# A nanobody against a Burkholderiaceae DNA-binding protein

The surface this nanobody covers is a patch of loops and flanking helices on a DNA-binding protein from Burkholderiaceae, where charged side chains lie close to hydrophobic ones. All structures and binding outcomes here are computational predictions, and none has been measured.

Target sequence: MTGEAELAARIAQTACQIREWCQRNDYAITIDDCIPERAAARVLGYRSPDALRKQVSDGRNLMNYRLRGNVRHYPVLDVARIIEAGWNRNGK

Starting nanobody: QVQLVESGGGSVQAGGSLRLSCAASGSISSFNIVGWYRQAPGKQRELVAAIESSGYTYYADFVKGRFTISRDNAKNTVYLQMNSLKPEDTAVYYCKATRYSDGGPLDSTDYWGQGTQVTVSS

Co-folded model of the target and the binder:
């Protein structure tokens, strides 16, 4: 099993956990599998949606997003990838 | 102590190519993100392309497939291959590396290079 396959499997599993968490907490998941910025901030452990927004704008988080009105929505797979990228290669 | 040194800038005619290099004094693989930013006179600095430690690559929309970012861990270097250059690409290009201190972006540190000039004449 390659390290790339292991990472992809962890991302897919984490994405499933994010979707379940969003359902339990009444956050809508759009048909294109995106969640609102406030949900993404809570999942990633940011103090506020504005803190997440700043880090994405600064390139410290390389997540894509779509606007629905003036609210950013992030793909669940991008959120999952950021969670998994936070683990160092020797620690986890 | 981290130092990033950009090279490969210069002048080229429109349609030409340049390859930028960002060499790190330490291990480039220790950074979670390495990316290229550019700043033209009178404009804000903007992200051009970036690569994550996982190999995931990101490109700004204005790149439109003209640029390719890559990493060579053995040489501790990240490259930006720029093809089909336009006068609008004229800017100072900066390398930035970001390290997550707690394994996540919440507590991260940015390191910047000094920049390399790219000039594209029509």
């Amino acid at each position: 099993m390659t390290g790339e396959a292991e990472l992809a499997a962890r991302i897919a599993q984490t994405a499933c956990q994010i979707r379940e968490w969003c359902q339990r907490n009444d956050y809508a998941i759009t048909i294109d599998d995106c969640i609102p910025e406030r949900a993404a901030a809570r999942v990633l452990g940011y103090r506020s949606p504005d803190a997440l927004r700043k880090q994405v704008s600064d390139g410290r988080n390389l997540m894509n997003y779509r606007l629905r009105g003036n609210v950013r929505h992030y793909p669940v797979l991008d959120v999952a990838r950021i969670i998994e990228a936070g683990w160092n290669r020797n620690g986890k | 102590q981290v130092q990033l040194v950009e090279s490969g800038g210069g002048s080229v005619q429109a349609g030409g190519s340049l390859r930028l290099s960002c060499a790190a004094s330490g291990s480039i693989s220790s950074f979670n993100i390495v990316g290229w930013y550019r700043q033209a006179p009178g404009k804000q600095r903007e992200l051009v392309a970036a690569i994550e430690s996982s190999g995931y690559t990101y490109y700004a929309d204005f790149v439109k497939g003209r640029f390719t970012i890559s990493r060579d861990n053995a040489k501790n270097t990240v490259y930006l291959q720029m093809n089909s250059l336009k006068p609008e690409d004229t800017a100072v290009y900066y390398c930035k590396a970001t390290r997550y201190s707690d394994g996540g972006p919440l507590d991260s540190t940015d390191y910047w290079g000094q920049g390399t000039q790219v000039t594209v004449s029509s």

Numbering runs sequentially along each chain, without an antibody scheme. The target's R60 and L62 sit in a central loop, with Y46 in another loop and Q55, D58 and R81 on helices. CDR1 and CDR2 of the binder meet around L62, while CDR3 reaches R60, Q55 and Y46. Each variant is compared with its parent, the best design so far.

## 1. I33V

I33V, in CDR1, is predicted to be damaging. The parent's isoleucine rests against target R60 and L62, whereas the valine variant has no reliable docked model. Valine is only one carbon smaller, which suggests that the fit against this loop is close.

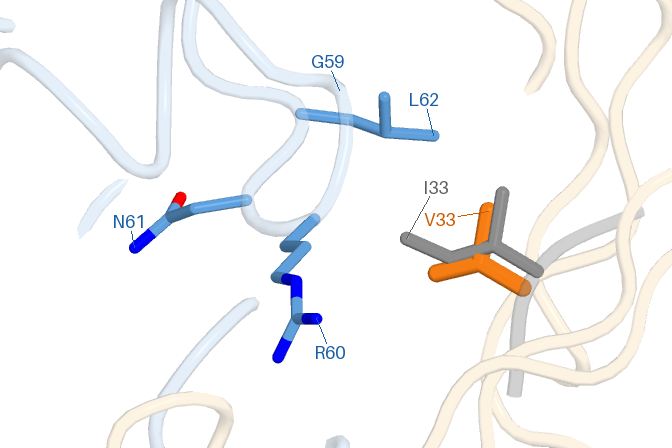
I33V beside target R60 and L62, with the old side chain gray, the new one orange and target residues blue. Only one of the repeated predictions is pictured each time, with dashes for its possible hydrogen bonds; the text goes by what most predictions agree on, which may be fewer bonds.

## 2. Y56G

In CDR2, Y56G is predicted to be severely damaging. The tyrosine hydrogen-bonds to target N64 and lies against R81. Glycine can do neither and may also loosen the loop, and no convincing complex emerges.

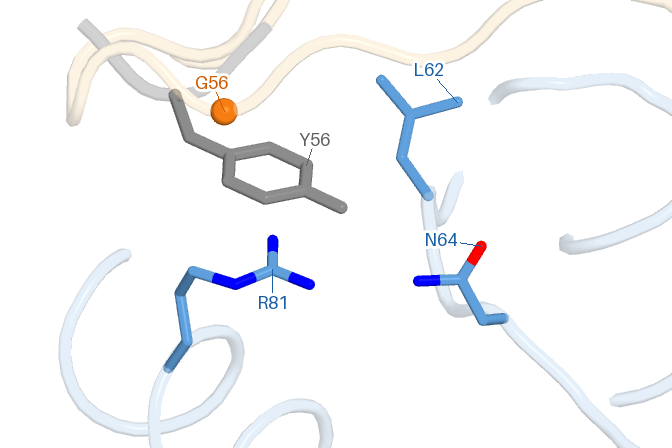
Y56G with target L62, N64 and R81.

## 3. G103K and G104R

Together, the CDR3 mutations G103K and G104R are predicted to be tolerated. G103 only grazes target W87, and G104 has no consistent partner. The new lysine brushes target G91 and K92, and the arginine brushes K92. Such glancing contacts with the target's tail apparently add little, and the parent stays.

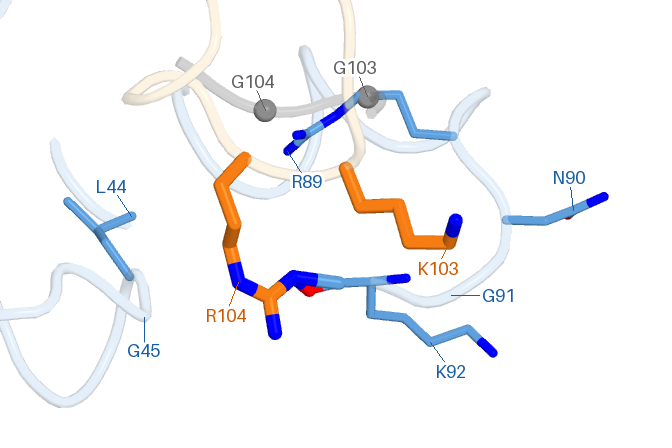
G103K and G104R near target R89 to K92, with the old binder laid onto the new pose.

## 4. D110E

The prediction for D110E, in CDR3, is no real change. Glutamate preserves the salt bridge to target R60 and also packs against that arginine. Either acid seems able to serve, and aspartate is retained.

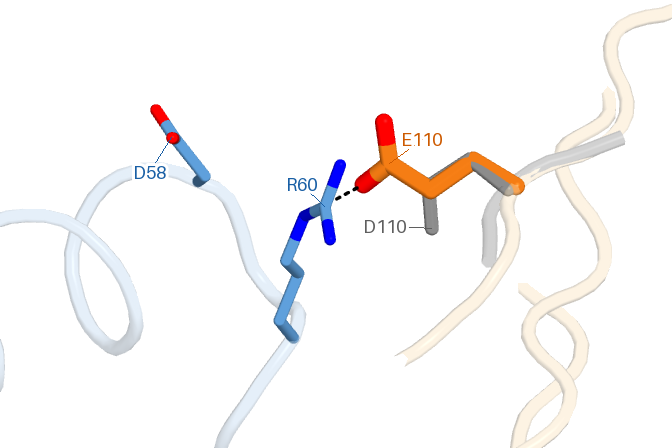
D110E with target D58 and R60.

## 5. P105I

P105I, also in CDR3, is predicted to be advantageous. The backbone hydrogen bond to target Q55 survives, and isoleucine adds packing against target N61. Elsewhere, binder D110 now packs against target R60. A branched hydrophobic side chain probably fills this space better than the proline ring. This variant becomes the parent.

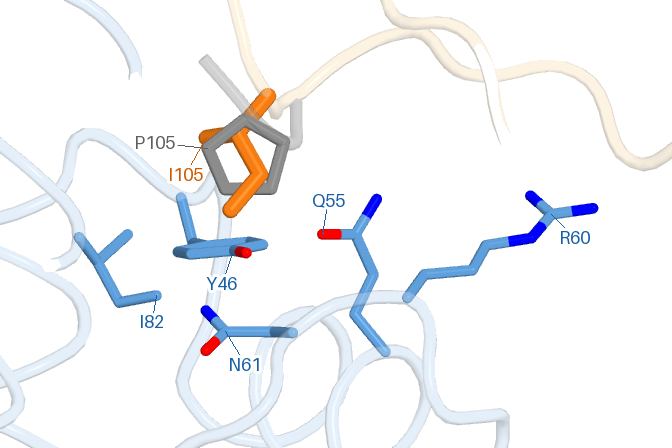
P105I among target Y46, Q55, N61 and I82.

## 6. I105V

Shortening that residue with I105V is predicted to be tolerated. Valine loses the backbone hydrogen bond to target Q55, but keeps N61 and touches I82. The loss and gain may offset each other, and isoleucine stays.

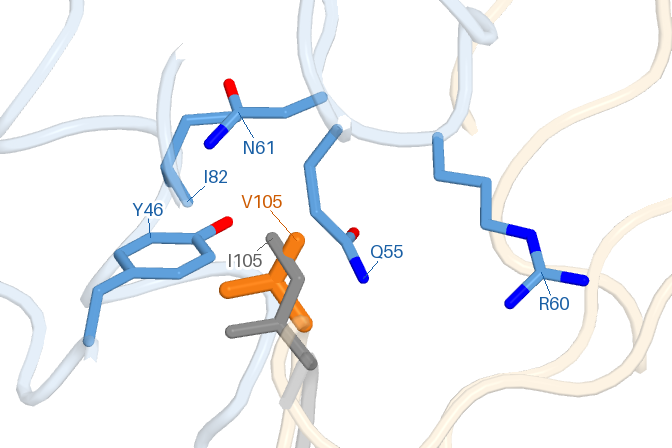
I105V among target Y46, Q55, N61 and I82.

## 7. Y56R and Y100F

Combining Y56R in CDR2 with Y100F in CDR3 is predicted to be very damaging. In the parent, Y56 leans on target R81 and Y100 hydrogen-bonds to the backbone of target R60. The variant cannot be placed with confidence. Arginine could repel R81, and phenylalanine lacks tyrosine's hydroxyl, but the pair does not separate these effects.

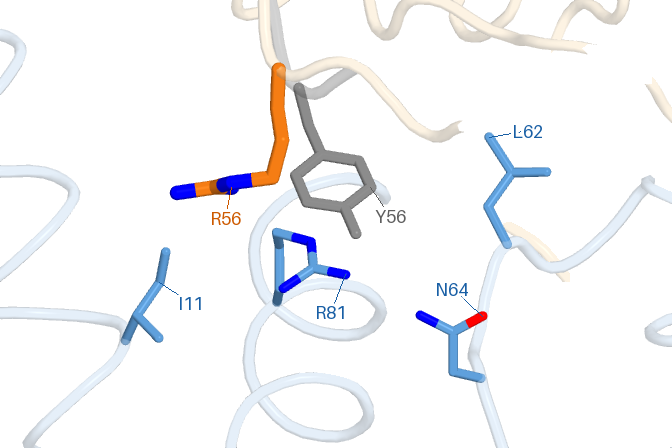
Y56R with target L62, N64 and R81.

## 8. I33Q and S101W

I33Q in CDR1 and S101W in CDR3 are jointly predicted to be damaging. Glutamine keeps contact with target L62 but trades packing on R60 for a hydrogen bond to its backbone. S101's backbone bond to target R89 disappears, and tryptophan finds no stable partner.

Binder N32 and Y100 pick up target A85, but Y37 and K96 lose their hydrogen bonds to the target's D58 backbone, and Y100 loses its bond to the R60 backbone. Those losses plausibly outweigh the gains, though either mutation could be responsible.

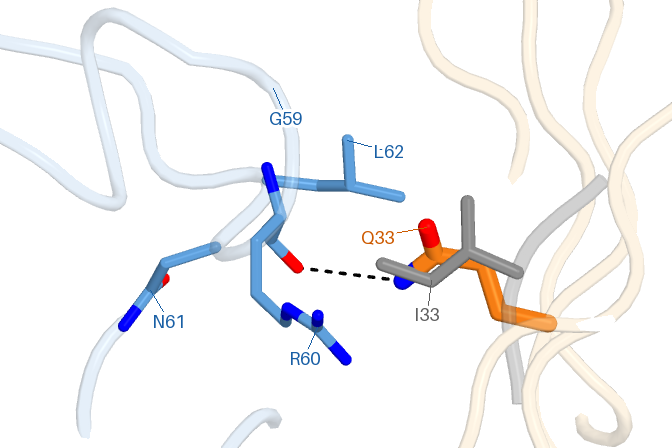
I33Q beside the target loop from G59 to L62.

## 9. Y56F and Y58L

The CDR2 pair Y56F and Y58L is predicted to be advantageous. Phenylalanine keeps the contact with target R81 and adds L62, while leucine keeps L62 and adds target N64. The binder also shifts: N32 and Y100 meet target W87, T98 meets R60, and L106 leaves G45.

Less polar side chains may close more snugly around L62, though neither mutation can take the credit alone. Both are carried forward.

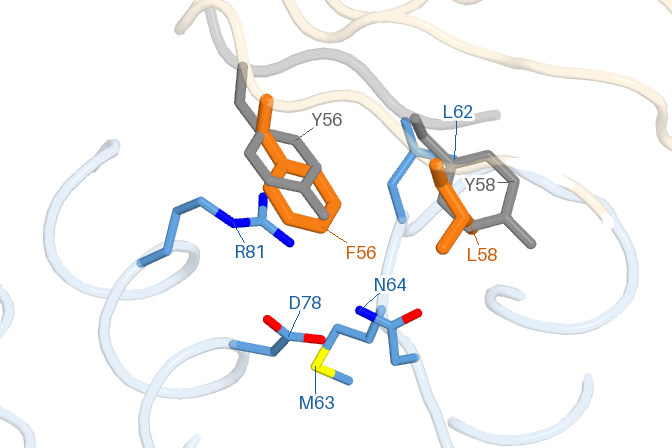
Y56F and Y58L with target L62, N64 and R81.

## 10. D110Y

D110Y is predicted to be damaging. Tyrosine still packs against target R60 but cannot form the salt bridge. Since glutamate was tolerated here, the negative charge appears to matter more than the exact shape.

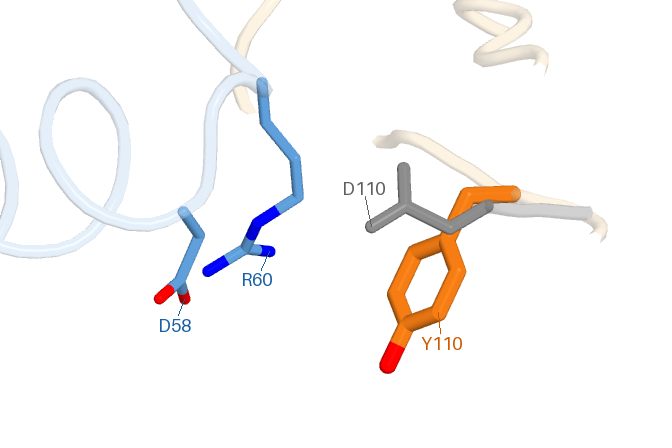
D110Y with target D58 and R60.

## 11. L58T

The binder mutation L58T is also predicted to be damaging. Threonine holds on to target L62 but no longer reaches N64, and binder L106 regaining target G45 does not compensate. The shorter, more polar residue probably covers this loop less well.

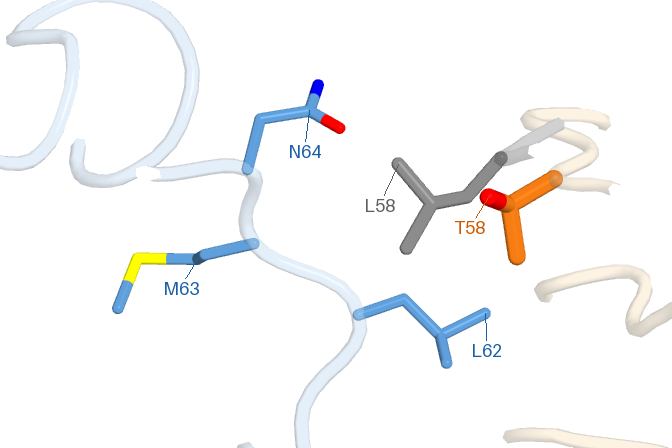
L58T beside target L62, M63 and N64.

## 12. N32M and T98N

N32M in CDR1 with T98N in CDR3 is predicted to be strongly damaging. Position 32 moves from target W87 to A85, and where threonine packed against target R60, asparagine only skims G59 and R60. The binder shifts, losing E52's contact with target L62, L58's with N64 and Y100's hydrogen bond to the R60 backbone. The harm seems to spread along the central loop and cannot be assigned to one mutation.

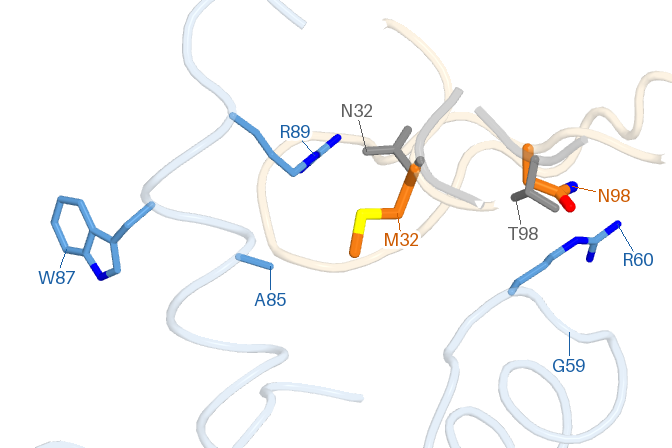
N32M and T98N with target G59, R60, A85 and W87.

## 13. F56R

On its own, F56R is predicted to be severely damaging. The ring lay against target L62 and R81, and without it no dependable binding mode is found. A positive charge likely suits neither the hydrophobic leucine nor the like-charged arginine.

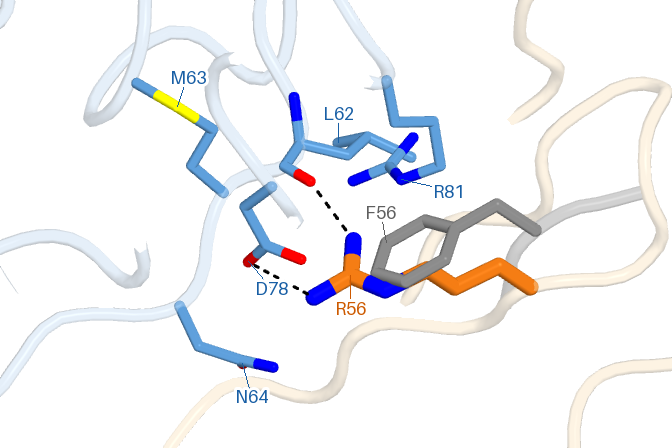
F56R with target L62, D78 and R81.

## 14. F56E and L106Y

The prediction for F56E in CDR2 together with L106Y in CDR3 is heavily damaging. In the parent, F56 covers target L62 and R81, and L106 touches target Y46. The variant gives no trustworthy complex. Glutamate might in principle pair with R81, but it removes the ring, so this result says little about tyrosine at 106.

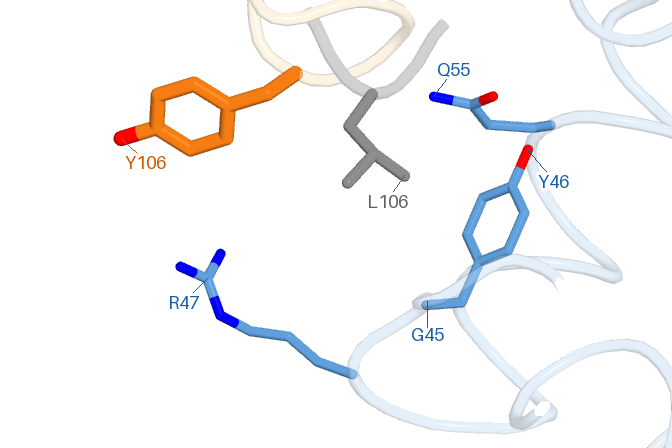
L106Y near target G45 and Y46, with the variant laid onto the earlier design's pose.

## 15. L106F

L106F is predicted to be advantageous. Leucine contacted target Y46, and phenylalanine covers G45 as well. A flat ring can lie close to the backbone that a glycine leaves exposed, which may explain the gain. Binder F56 also picks up target D78, while I105 loses N61. This is the new parent.

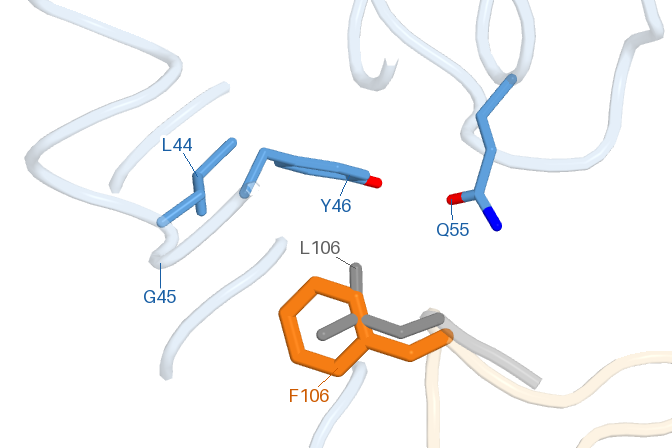
L106F beside target G45 and Y46.

## 16. F56R

In this parent, F56R is again predicted to be very damaging. The phenylalanine now touches target D78 as well as L62 and R81, yet the arginine variant has no credible docked model. The nearby acid apparently cannot make a positive charge acceptable.

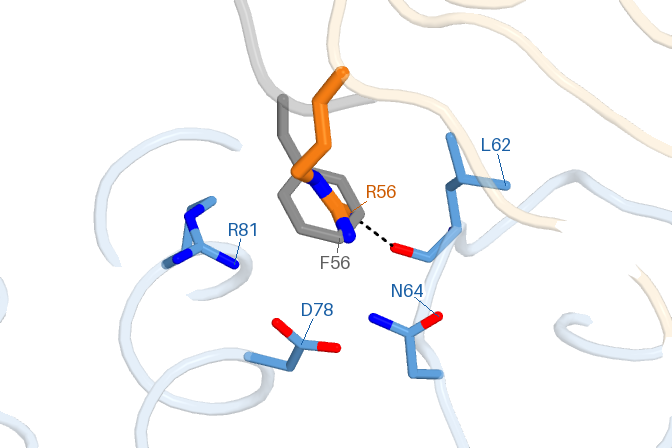
F56R with target L62, N64, D78 and R81.

## 17. I33Y

Enlarging the CDR1 residue with I33Y is predicted to be severely damaging. Isoleucine fits against target R60 and L62, while tyrosine leaves the binder's placement uncertain. The ring may be too bulky, and the earlier valine result suggests a narrow size preference.

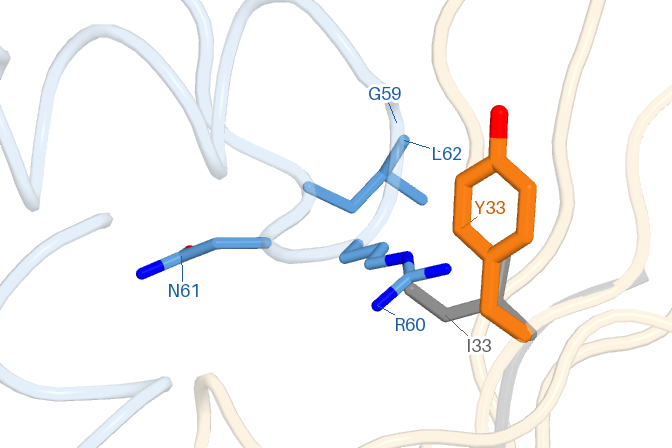
I33Y near target R60 and L62, with the variant laid onto the earlier design's pose.

## 18. S30D

S30D, in CDR1, is predicted to be tolerated. Neither serine nor aspartate makes a lasting contact with the target, so the added charge seems to have nothing to act on. The parent is kept.

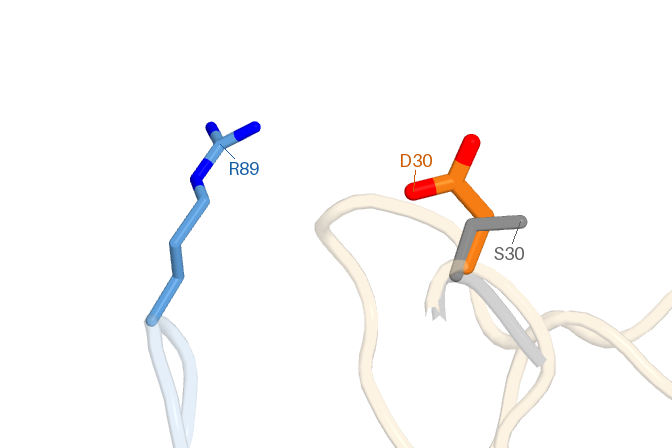
S30D with target R89.

## 19. F56M

F56M is predicted to be strongly damaging. Methionine replaces the ring that spans target L62, D78 and R81, and no reliable complex results. Hydrophobicity alone therefore seems insufficient, and the position probably needs a flat, rigid aromatic face.

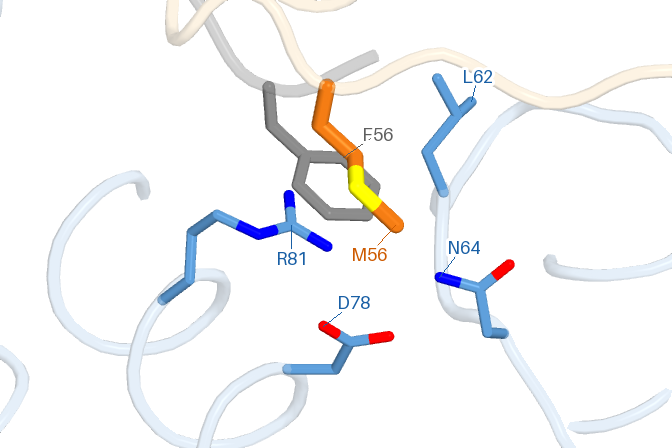
F56M with target L62, D78 and R81.

## What the predictions favor

The best design is the variant from step 15, carrying Y56F, Y58L, P105I and L106F. It is predicted to bind far better than the starting nanobody, although its modelled interface is only moderately confident.

Final nanobody: QVQLVESGGGSVQAGGSLRLSCAASGSISSFNIVGWYRQAPGKQRELVAAIESSGFTLYADFVKGRFTISRDNAKNTVYLQMNSLKPEDTAVYYCKATRYSDGGIFDSTDYWGQGTQVTVSS

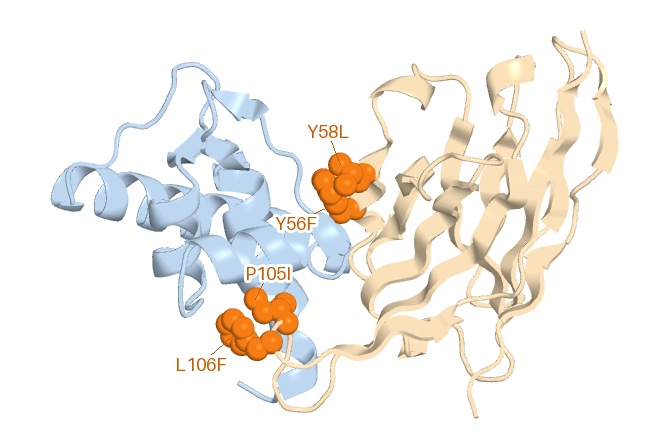
The final complex, with the target pale blue, the binder pale orange and side chains that differ from the start as orange spheres.

Around target L62, the predictions favor a close hydrophobic cover from binder I33, A50, F56 and L58. Position 56 appears to need an aromatic ring, which also lies against target R81 while binder E52 supplies a salt bridge to that arginine. Position 33 does best with isoleucine, and 58 with a leucine that reaches target N64.

At target R60, they favor an acid at binder 110, either aspartate or glutamate. Binder T98 packs there and Y100 and S108 provide hydrogen bonds, with K96 bonding to the nearby target D58 backbone, though none of these was changed alone. Toward target G45, Y46 and I82, the preference is for a branched hydrophobic residue at binder 105 and phenylalanine at 106.

The changes to avoid are losing the ring at 56, resizing 33, putting a short polar residue at 58 and removing the charge at 110. Charges added at the binder's fringe, at 30, 103 and 104, bring no predicted benefit.